The target is AcpXL, an acyl carrier protein from Gammaproteobacteria. The site combines acidic and hydrophobic helical surfaces, an adjoining loop and the protein's C-terminal end.

Target sequence: MNHQDVVAKLIELVTPFAEGRALVINETTGITSELGLDSLKVMDLVVAVEDEFDISVPINALAEVRTVGDFASLIQKSAG

Starting antibody Fv: VH: EVKLLESGPGLVQPSQTLSLTCTVSGFSLTSMGVSWVRQPPGKGLEWIAAIFYDGDISYNSALKSRLSINRDTSKSQVFLKMNSLQTEDTAIYFCTRTRASGTLSYWGPGTMVTVSS VL: DIQMTQSPPSLSASLGDKVTITCQASQDVIIFLAWYQQKPGKAPRQLIRYIRYPSLGTPSRFSGSGSGRDFSFSISNVASEDIASYYCLQTYSGSTFGAGTKLEIK

Modelled complex:
């Protein structure tokens, strides 16, 4: 799965969290800063990603994930 | 379809080495790990060892001196060896798909190992 | 090593009851706590991961809660198909199962 395909699917997964925001979601969109995700909602997203992509999300690597694009790169690496 | 299948000797004698193989399909060993879990008859589950997607290995500390886990990613196989078997090692041995977080998402049917003189 | 103290070791419940099983970790396990169901003669099945997140196909009557070192698993409206043993598992440092809880219907 290439980077663009992963980004497109990830945008689908994060769109519900952008409810009520006038926000165009793309690779540079901040997961916590712009989507407003607190620690509980970040775990909701992690679970959705694990289920959608059937992958291992290394929880310790999440500290380095700031944007949608960063998360897509982590997903690609985790999918092999 | 994710599948795991254990294979092993069935009956072994005390002091011998147990060799178990887990053959997986429906996922790559470079994407997900595998753990071994055993269950003595009528008793609870005991985690034994894991080899993770990146090749990192973790052992149950009480058993570590007798254990070796490795894999052949090209054959989709994970191997467990346990030295110096004793009757207390009699159990059903399961292999199970392991996420990086350590959670166990799919399980094989298990294989019975009996250690008896 | 992290020990998991699971209680009770067995439960007897009537259909429709709510039951609660607990696990206590000897150290903080953060979010790395899961619950497994094992029906007689079968391999275990994951019901809940990350303390409270149901796995795909987990009936809504199963729930998990807790934090840090103290965790609970509950079955509301117990049904006959819930006859099984239940285990917690920590995966923060190595992995450790609780001793298990056998649920029976009286």
């Amino acid at each position: 799965m290439n980077h663009q395909d992963v980004v497109a699917k990830l945008i689908e997964l994060v769109t519900p969290f952008a409810e009520g925001r006038a926000l165009v979601i793309n690779e540079t969109t901040g997961i916590t800063s712009e989507l407003g995700l607190d620690s509980l909602k970040v775990m909701d997203l992690v679970v959705a990603v694990e289920d959608e992509f059937d992958i291992s999300v290394p929880i310790n690597a999440l500290a380095e994930v700031r944007t949608v694009g960063d998360f897509a790169s982590l997903i690609q690496k985790s999918a092999g | 379809e994710v599948k795991l299948l254990e294979s092993g000797p069935g009956l072994v004698q005390p002091s011998q080495t147990l060799s178990l193989t887990c053959t997986v399909s429906g996922f790559s060993l470079t994407s997900m790990g595998v753990s071994w879990v055993r269950q003595p008859p009528g008793k609870g589950l005991e985690w034994i060892a894991a080899i993770f997607y990146d090749g990192d290995i973790s052992y149950n500390s009480a058993l570590k001196s007798r254990l070796s886990i490795n894999r052949d990613t090209s054959k989709s196989q994970v191997f467990l060896k346990m030295n110096s078997l004793q009757t207390e090692d009699t159990a059903i041995y399961f292999c199970t798909r392991t996420r990086a977080s350590g959670t166990l998402s799919y399980w094989g049917p298990g294989t019975m190992v009996t250690v008896s003189s | 090593d992290i020990q998991m103290t699971q209680s009770p070791p067995s439960l007897s419940a009537s259909l429709g009851d709510k039951v609660t099983i607990t696990c206590q970790a000897s150290q903080d396990v953060i979010i790395f706590l899961a619950w497994y169901q094992q029906k007689p003669g079968k391999a275990p099945r994951q019901l809940i991961r990350y303390i409270r997140y149901p796995s795909l196909g987990t009936p809504s009557r199963f729930s998990g809660s807790g934090s840090g070192r103290d965790f609970s698993f509950s079955i509301s409206n117990v049904a006959s198909e819930d006859i099984a043993s239940y285990y917690c598992l920590q995966t923060y440092s190595g992995s450790t199962f609780g001793a298990g809880t056998k649920l029976e219907i009286k």

Numbering runs sequentially along each chain. Antibody residues are marked heavy or light, and the rest belong to the target. Every structure and every effect on binding here comes from a computer model's assessment of the interface, with nothing measured.

## Design 1: light 50

What happens when light Y50W enlarges an aromatic ring in CDR-L2?

Prediction: The mutation is expected to hurt binding greatly. Light Tyr50 lies against the target's Met43, Val47 and Glu50 and hydrogen-bonds to Glu50. With tryptophan, no reliable complex emerges. The tyrosine's shape and hydroxyl may both suit this spot, and the starting design remains the incumbent.

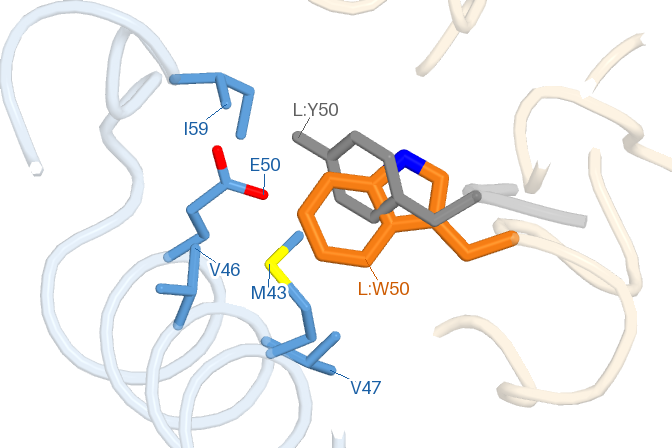
Light Y50W, with the old side chain in gray, the new in orange, and target residues including Met43, Val47 and Glu50 in blue. The close-ups each come from a single predicted structure, whose polar contacts are dashed; the text follows the consensus of the predictions, so the two can differ.

## Design 2: both chains

How do heavy M32F and Y53R fare alongside light I30D and T91S?

Prediction: Together they are expected to help, and this design becomes the incumbent. In CDR-H1, heavy Phe32 keeps methionine's packing against target Ile55 and Ser56 and extends it to Asp54. In CDR-H2, where tyrosine only grazes Pro58, heavy Arg53 hydrogen-bonds to the backbone of Lys77 and Ser78. Heavy Arg99 also gains a salt bridge to Glu50.

Neither light position holds a steady contact before or after. The heavy mutations are thus the likelier contributors, though neither is made alone.

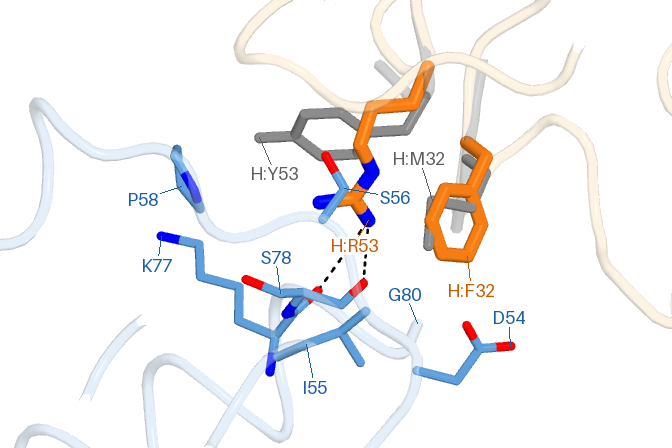
Heavy M32F and Y53R near target Asp54, Ile55, Ser56, Lys77 and Ser78.

## Design 3: heavy 100, light 56

What comes of two subtle mutations, heavy A100S and light L56I?

Prediction: The pair is expected to help and is carried forward. In CDR-H3, heavy Ser100 keeps alanine's backbone hydrogen bond to target Ser56 and adds one through its hydroxyl. Light Ile56 rests against Asp51 as leucine does, while light Tyr53 gains a bond to the Asp44 backbone. The new hydroxyl is a plausible contributor, but credit belongs to the pair.

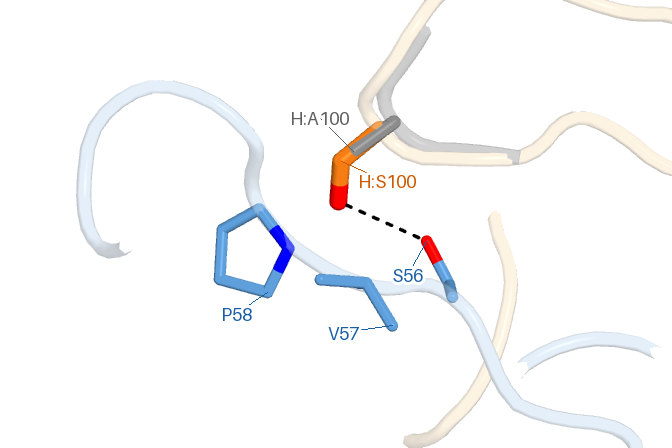
Heavy A100S beside target Ser56, Val57 and Pro58.

## Design 4: heavy 97

Can a ring replace a charge in CDR-H3, through heavy R97Y?

Prediction: This swap is expected to hurt severely. Heavy Arg97 forms a salt bridge with target Asp54, which neutral tyrosine cannot reproduce. The model no longer places the antibody with confidence, suggesting that this charge pair helps anchor it.

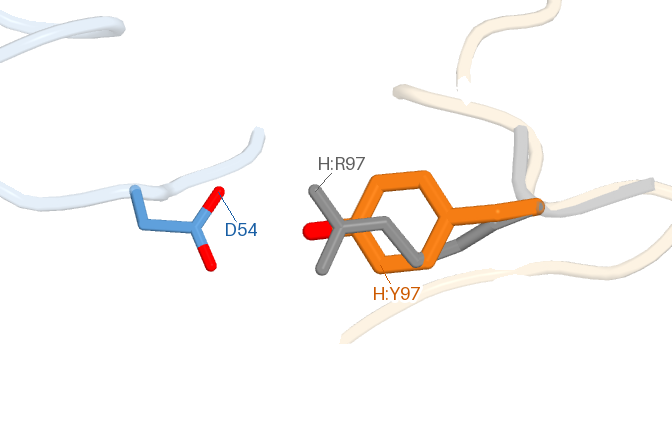
Heavy R97Y laid onto the incumbent's pose, beside target Asp54.

## Design 5: heavy 99

What about a nearby arginine, shortened by heavy R99N?

Prediction: Binding is expected to stay about the same, so the incumbent stands. Heavy Arg99 makes a salt bridge to target Glu50, bonds to the Ile55 backbone and touches Ser56. Asparagine keeps only the Ser56 contact. Perhaps the arginine's interactions barely repay the cost of confining a long, charged side chain.

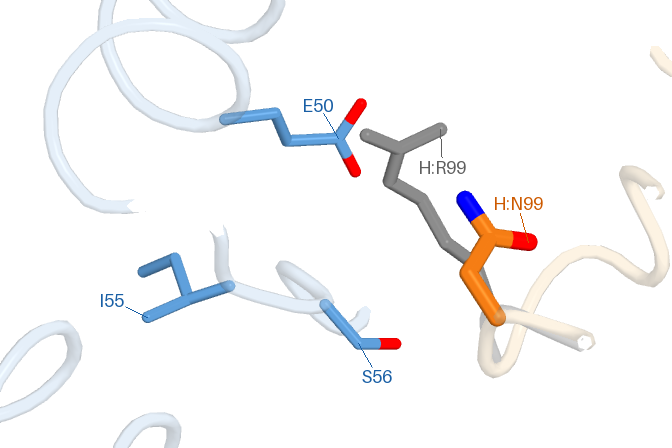
Heavy R99N with target Glu50, Ile55 and Ser56.

## Design 6: two serines

What follows when heavy S31A and S100G remove two hydroxyls?

Prediction: They are expected to hurt a great deal. Heavy position 31 only brushes the target's C-terminus with either residue. Heavy Gly100 retains the backbone bond to Ser56 but loses the side-chain bond, and heavy Phe32 slips off Ser56 too. A looser hold on this loop may explain the result, although the mutations are not separated.

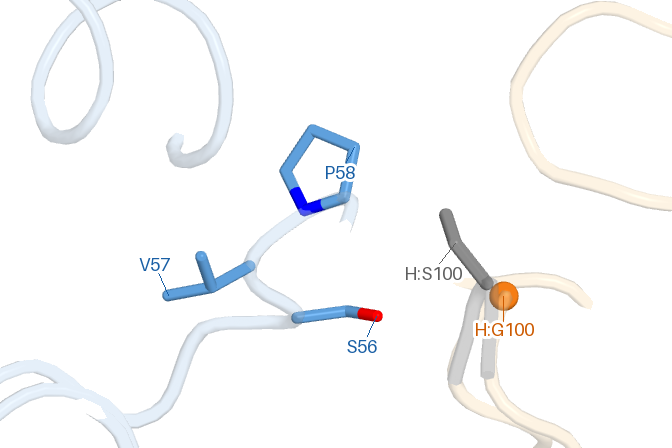
Heavy S100G next to target Ser56, Val57 and Pro58.

## Design 7: heavy 101, light 53

How does the interface respond to heavy S101D with light Y53F?

Prediction: The combination is expected to hurt badly. Heavy Ser101 skims target Ile59, whereas aspartate brings a negative charge close to Glu50. Light Phe53 preserves tyrosine's packing but loses its hydrogen bonds to Leu40 and Asp44. Light Tyr50 also loses its bond to Glu50. Charge repulsion is a reasonable suspect, though either mutation could contribute.

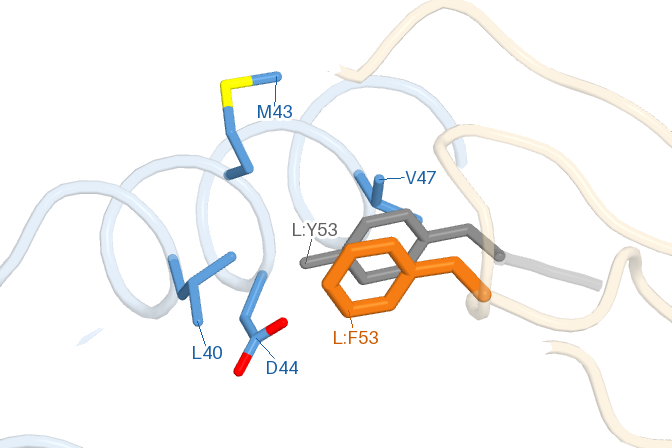
Light Y53F among target Leu40, Met43, Asp44 and Val47.

## Design 8: both ends of the site

What if heavy S31Y joins light R49Y, R52Q and Y53H?

Prediction: This set is expected to hurt considerably. Light Arg49, a framework residue, pairs with target Glu50 and Asp51, and light Arg52 with Asp44. Those salt bridges vanish, although light Tyr49 hydrogen-bonds to Asp51. Light His53 keeps only the packing against Val47.

Heavy Tyr31 settles against the target's C-terminus, but heavy Arg53 loses its contacts there. The new packing apparently cannot offset the losses, among them positive charge facing an acidic helix.

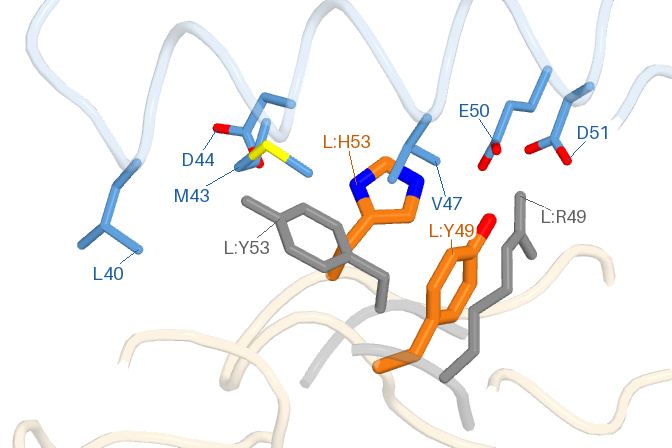
Light Y53H and R49Y along target Asp44, Val47, Glu50 and Asp51.

## Design 9: charges and packing

Where do heavy R97K and light I31V, R49K and Y50D lead?

Prediction: They are expected to hurt sharply, and no dependable binding arrangement is found. The lysines keep the charge but alter the reach of arginines that pair with target Asp54, Glu50 and Asp51. Valine shortens a side chain touching Met43, and light Asp50 puts an acid where tyrosine meets Glu50. That last change looks unfavorable, but its share is unknown.

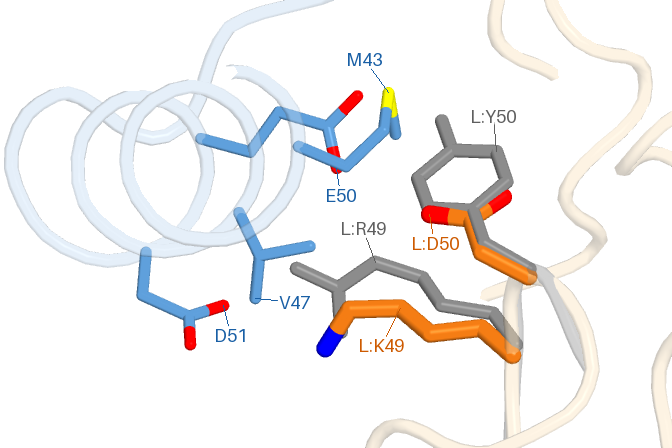
Light R49K and Y50D laid onto the incumbent's pose, with target Met43, Val47, Glu50 and Asp51.

## Design 10: two aromatic positions

What is the effect of replacing two rings, with heavy F32K and light Y53L?

Prediction: The exchange is expected to hurt greatly. In the incumbent, heavy Phe32 covers target Asp54 through Ser56, while light Tyr53 packs and bonds along the helix around Asp44. Lysine lacks the broad flat face, and leucine the hydroxyl. The resulting complex is too uncertain to show which loss matters.

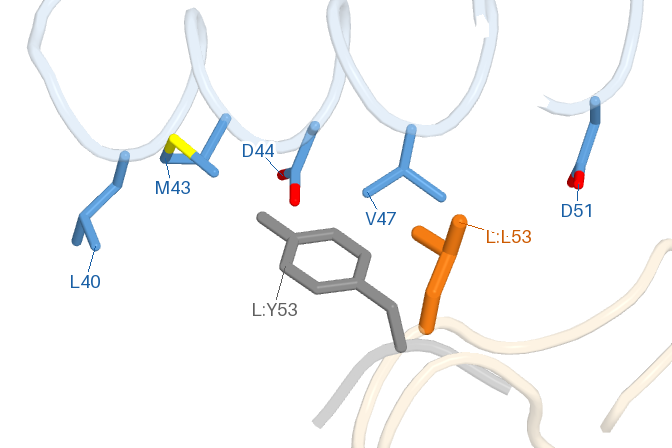
Light Y53L near target Leu40, Met43, Asp44 and Val47.

## Design 11: heavy 53

How does CDR-H2 take a proline, with heavy R53P?

Prediction: Little change in binding is expected, and the incumbent stays. Arginine's hydrogen bonds to the backbone of target Lys77 and Ser78 disappear, and proline merely grazes Ser56. Those bonds may be worth little, possibly because water can replace them.

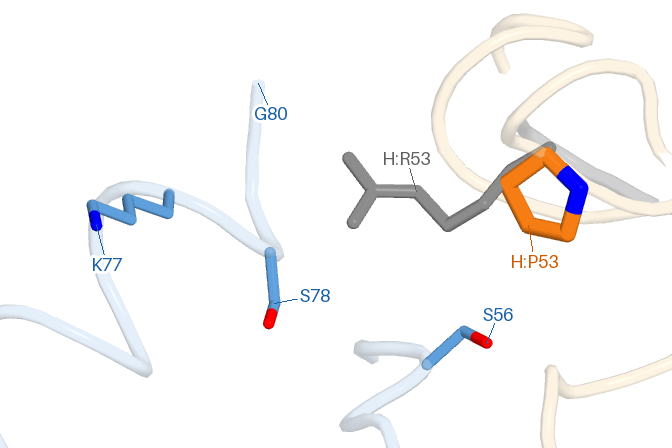
Heavy R53P with target Ser56, Lys77 and Ser78.

## Design 12: CDR-H3 and CDR-L2

What results from heavy R99S plus light Y50N, R52F and Y53M?

Prediction: The four are expected to hurt severely, leaving no convincing placement on the target. They remove the arginines that pair with target Glu50 and Asp44, along with both tyrosines covering Met43 and Val47. Design 1 makes light Tyr50 a suspect, but this design cannot assign blame.

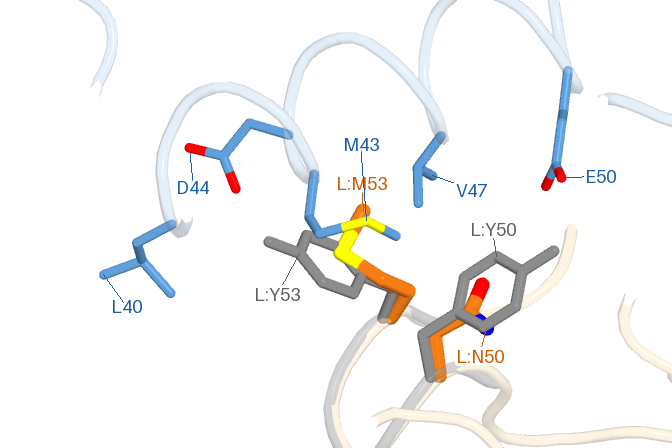
Light Y53M and Y50N laid onto the incumbent's pose, beside target Met43, Asp44, Val47 and Glu50.

## Design 13: heavy 99 again

What happens when heavy R99G removes the side chain altogether?

Prediction: Glycine is expected to help, and this design becomes the incumbent. Arginine's contacts with target Glu50 and Ile55 go, leaving only a faint touch on Ser56. Meanwhile, light Ile31 and light Tyr50 both gain packing against Ile59. Since asparagine makes little difference here, glycine's tiny size or backbone freedom may be what lets the neighboring loops settle closer.

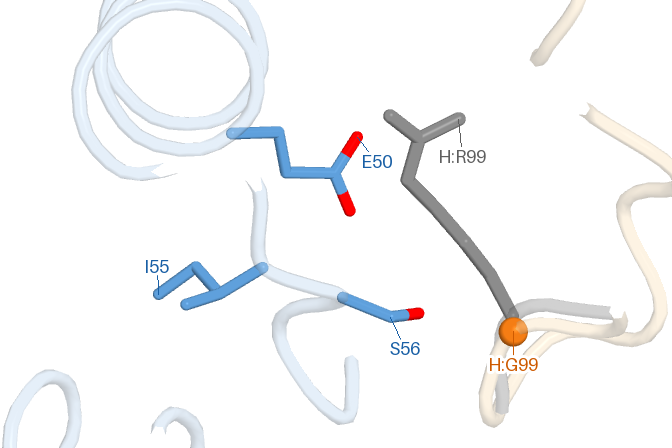
Heavy R99G beside target Glu50, Ile55 and Ser56.

## Design 14: light 53

And what does glycine do in CDR-L2, as light Y53G?

Prediction: It is expected neither to help nor to hurt appreciably, so tyrosine stays. Light Tyr53 lies against target Met43, Asp44 and Val47 and hydrogen-bonds to Leu40 and Asp44, whereas glycine scarcely reaches Val47. Light Arg49, however, gains packing and a backbone hydrogen bond at Val47, which may compensate. A residue rich in contacts can still be dispensable.

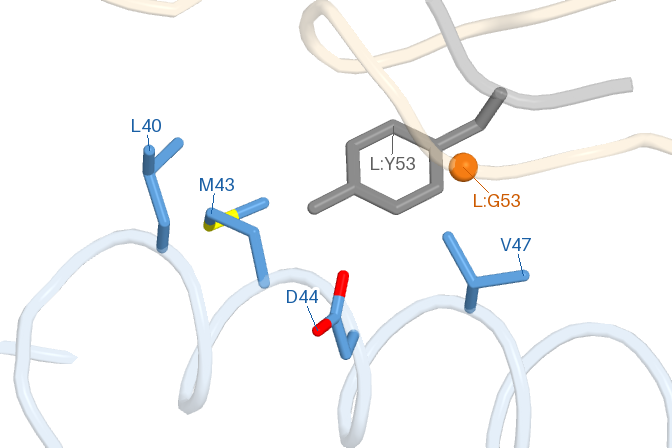
Light Y53G facing target Leu40, Met43, Asp44 and Val47.

## Design 15: three loops

How do heavy S31T, R97Y and G99I combine with light Y53M?

Prediction: They are expected to hurt badly, and the model finds no trustworthy complex. The mutations alter the serine bonded to target Ala79, remove the charge paired with Asp54, restore bulk at heavy position 99 and replace the tyrosine beside Asp44. Heavy R97Y is similarly damaging alone, so it may be explanation enough.

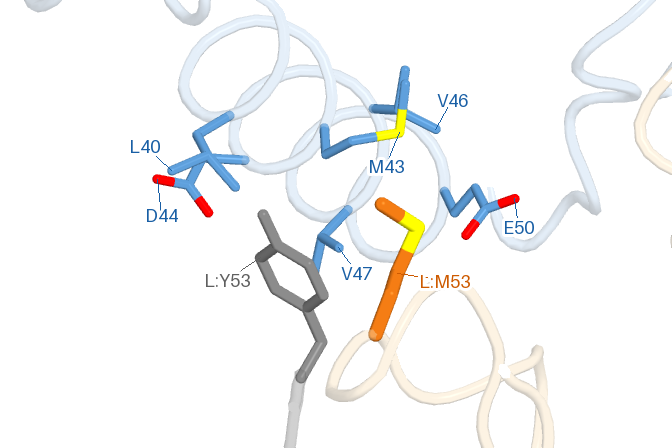
Light Y53M with target Leu40, Met43, Asp44 and Val47.

## Design 16: heavy 100, light 50

What do heavy S100N and light Y50L bring?

Prediction: This pairing is expected to hurt a great deal. Heavy Asn100 still hydrogen-bonds to target Ser56 but lacks serine's packing against Pro58. Light Leu50 hardly reaches Met43 and Val47 and loses Glu50 and Ile59. Light Ile31 and light Phe32 lose their hydrophobic contacts as well, suggesting that the tyrosine supports a wider patch, though the heavy mutation may share responsibility.

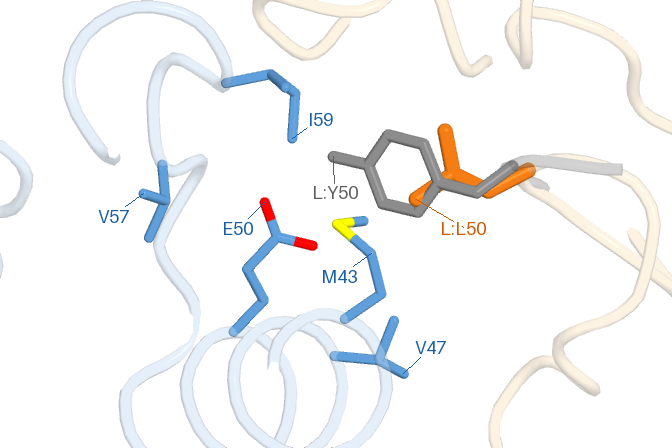
Light Y50L amid target Met43, Val47, Glu50 and Ile59.

## Design 17: larger rings

How do larger aromatics fare, with heavy F32Y and light Y53W?

Prediction: The two are expected to hurt. Heavy Tyr32 adds hydrogen bonds to target Asp54 and Ile55 but gives up packing against Ser56. Light Trp53 still bonds to the Asp44 side chain but loses tyrosine's bonds to the target backbone. Light Arg52 loses its salt bridge to Asp44, and light Ile31 its contact with Ile59. The added bonds seemingly fail to cover these costs.

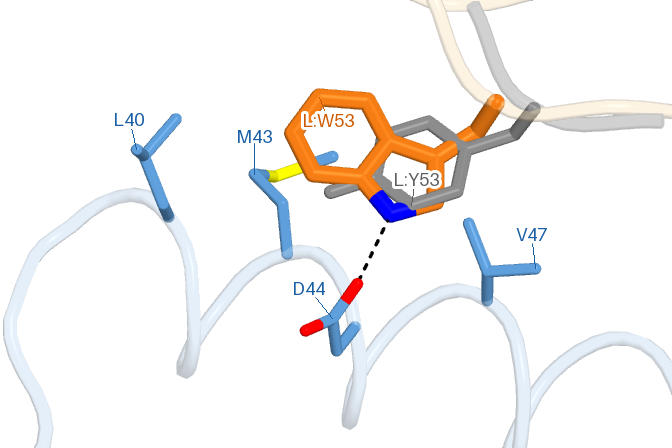
Light Y53W against target Leu40, Met43, Asp44 and Val47.

## Design 18: heavy 32 and 53

What follows from heavy F32T together with heavy R53L?

Prediction: These mutations are expected to hurt, and the incumbent holds. Neither new residue keeps a steady contact, so both the phenylalanine's packing along target Asp54 to Ser56 and the arginine's hold on Lys77 and Ser78 are lost. Because proline is tolerated at heavy position 53, the missing ring is the likelier cause.

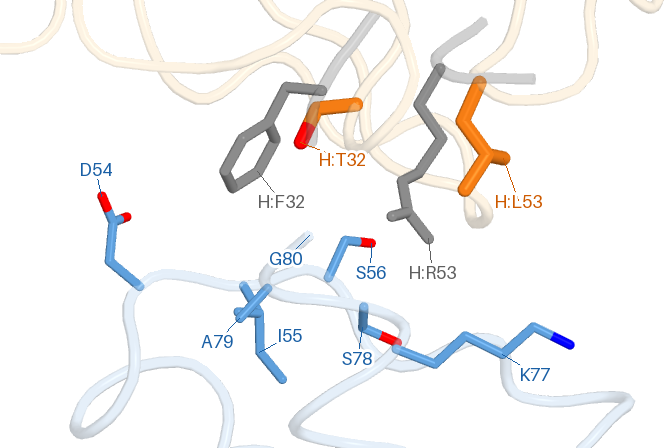
Heavy F32T and R53L near target Asp54, Ile55, Ser56, Lys77 and Ser78.

## What the target wants

Design 13 is the best overall, with a confidently modelled interface and predicted binding far better than the start's. It carries heavy M32F, Y53R, R99G and A100S, and light I30D, L56I and T91S.

Final sequence: VH: EVKLLESGPGLVQPSQTLSLTCTVSGFSLTSFGVSWVRQPPGKGLEWIAAIFRDGDISYNSALKSRLSINRDTSKSQVFLKMNSLQTEDTAIYFCTRTGSSGTLSYWGPGTMVTVSS VL: DIQMTQSPPSLSASLGDKVTITCQASQDVDIFLAWYQQKPGKAPRQLIRYIRYPSIGTPSRFSGSGSGRDFSFSISNVASEDIASYYCLQSYSGSTFGAGTKLEIK

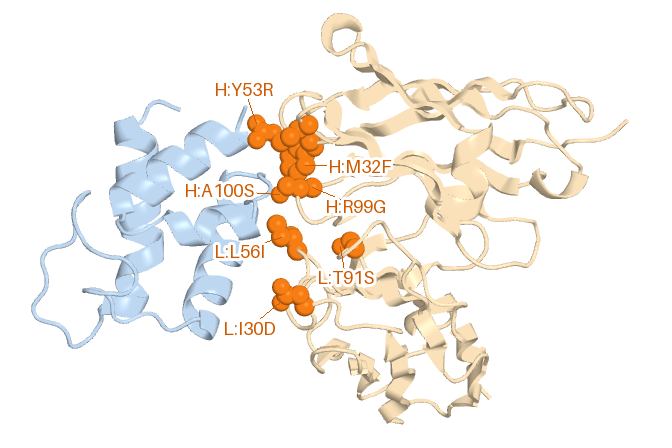
The final complex, with the target in pale blue, the antibody in pale orange and side chains that differ from the start as orange spheres.

Along the target's loop, the predictions favor arginine at heavy 97 to pair with Asp54, and glycine at heavy 99. Designs with several mutations also support phenylalanine at heavy 32 to cover the loop and serine at heavy 100 to bond with Ser56.

On the helical surface, they favor tyrosine at light 50, which combines hydrophobic packing with a bond to Glu50. Light Ile31 and light Phe32 complete the patch over Met43 and Ile59. Arginines at light 49 and 52 complement Glu50, Asp51 and Asp44, though neither is tested alone. Heavy 53 and light 53 appear more negotiable, each tolerating a replacement that erases most of its contacts.

The predictions argue against removing the charge opposite Asp54, replacing light Tyr50, bringing an acid near Glu50, or assuming that bigger rings and extra hydrogen bonds will improve the fit.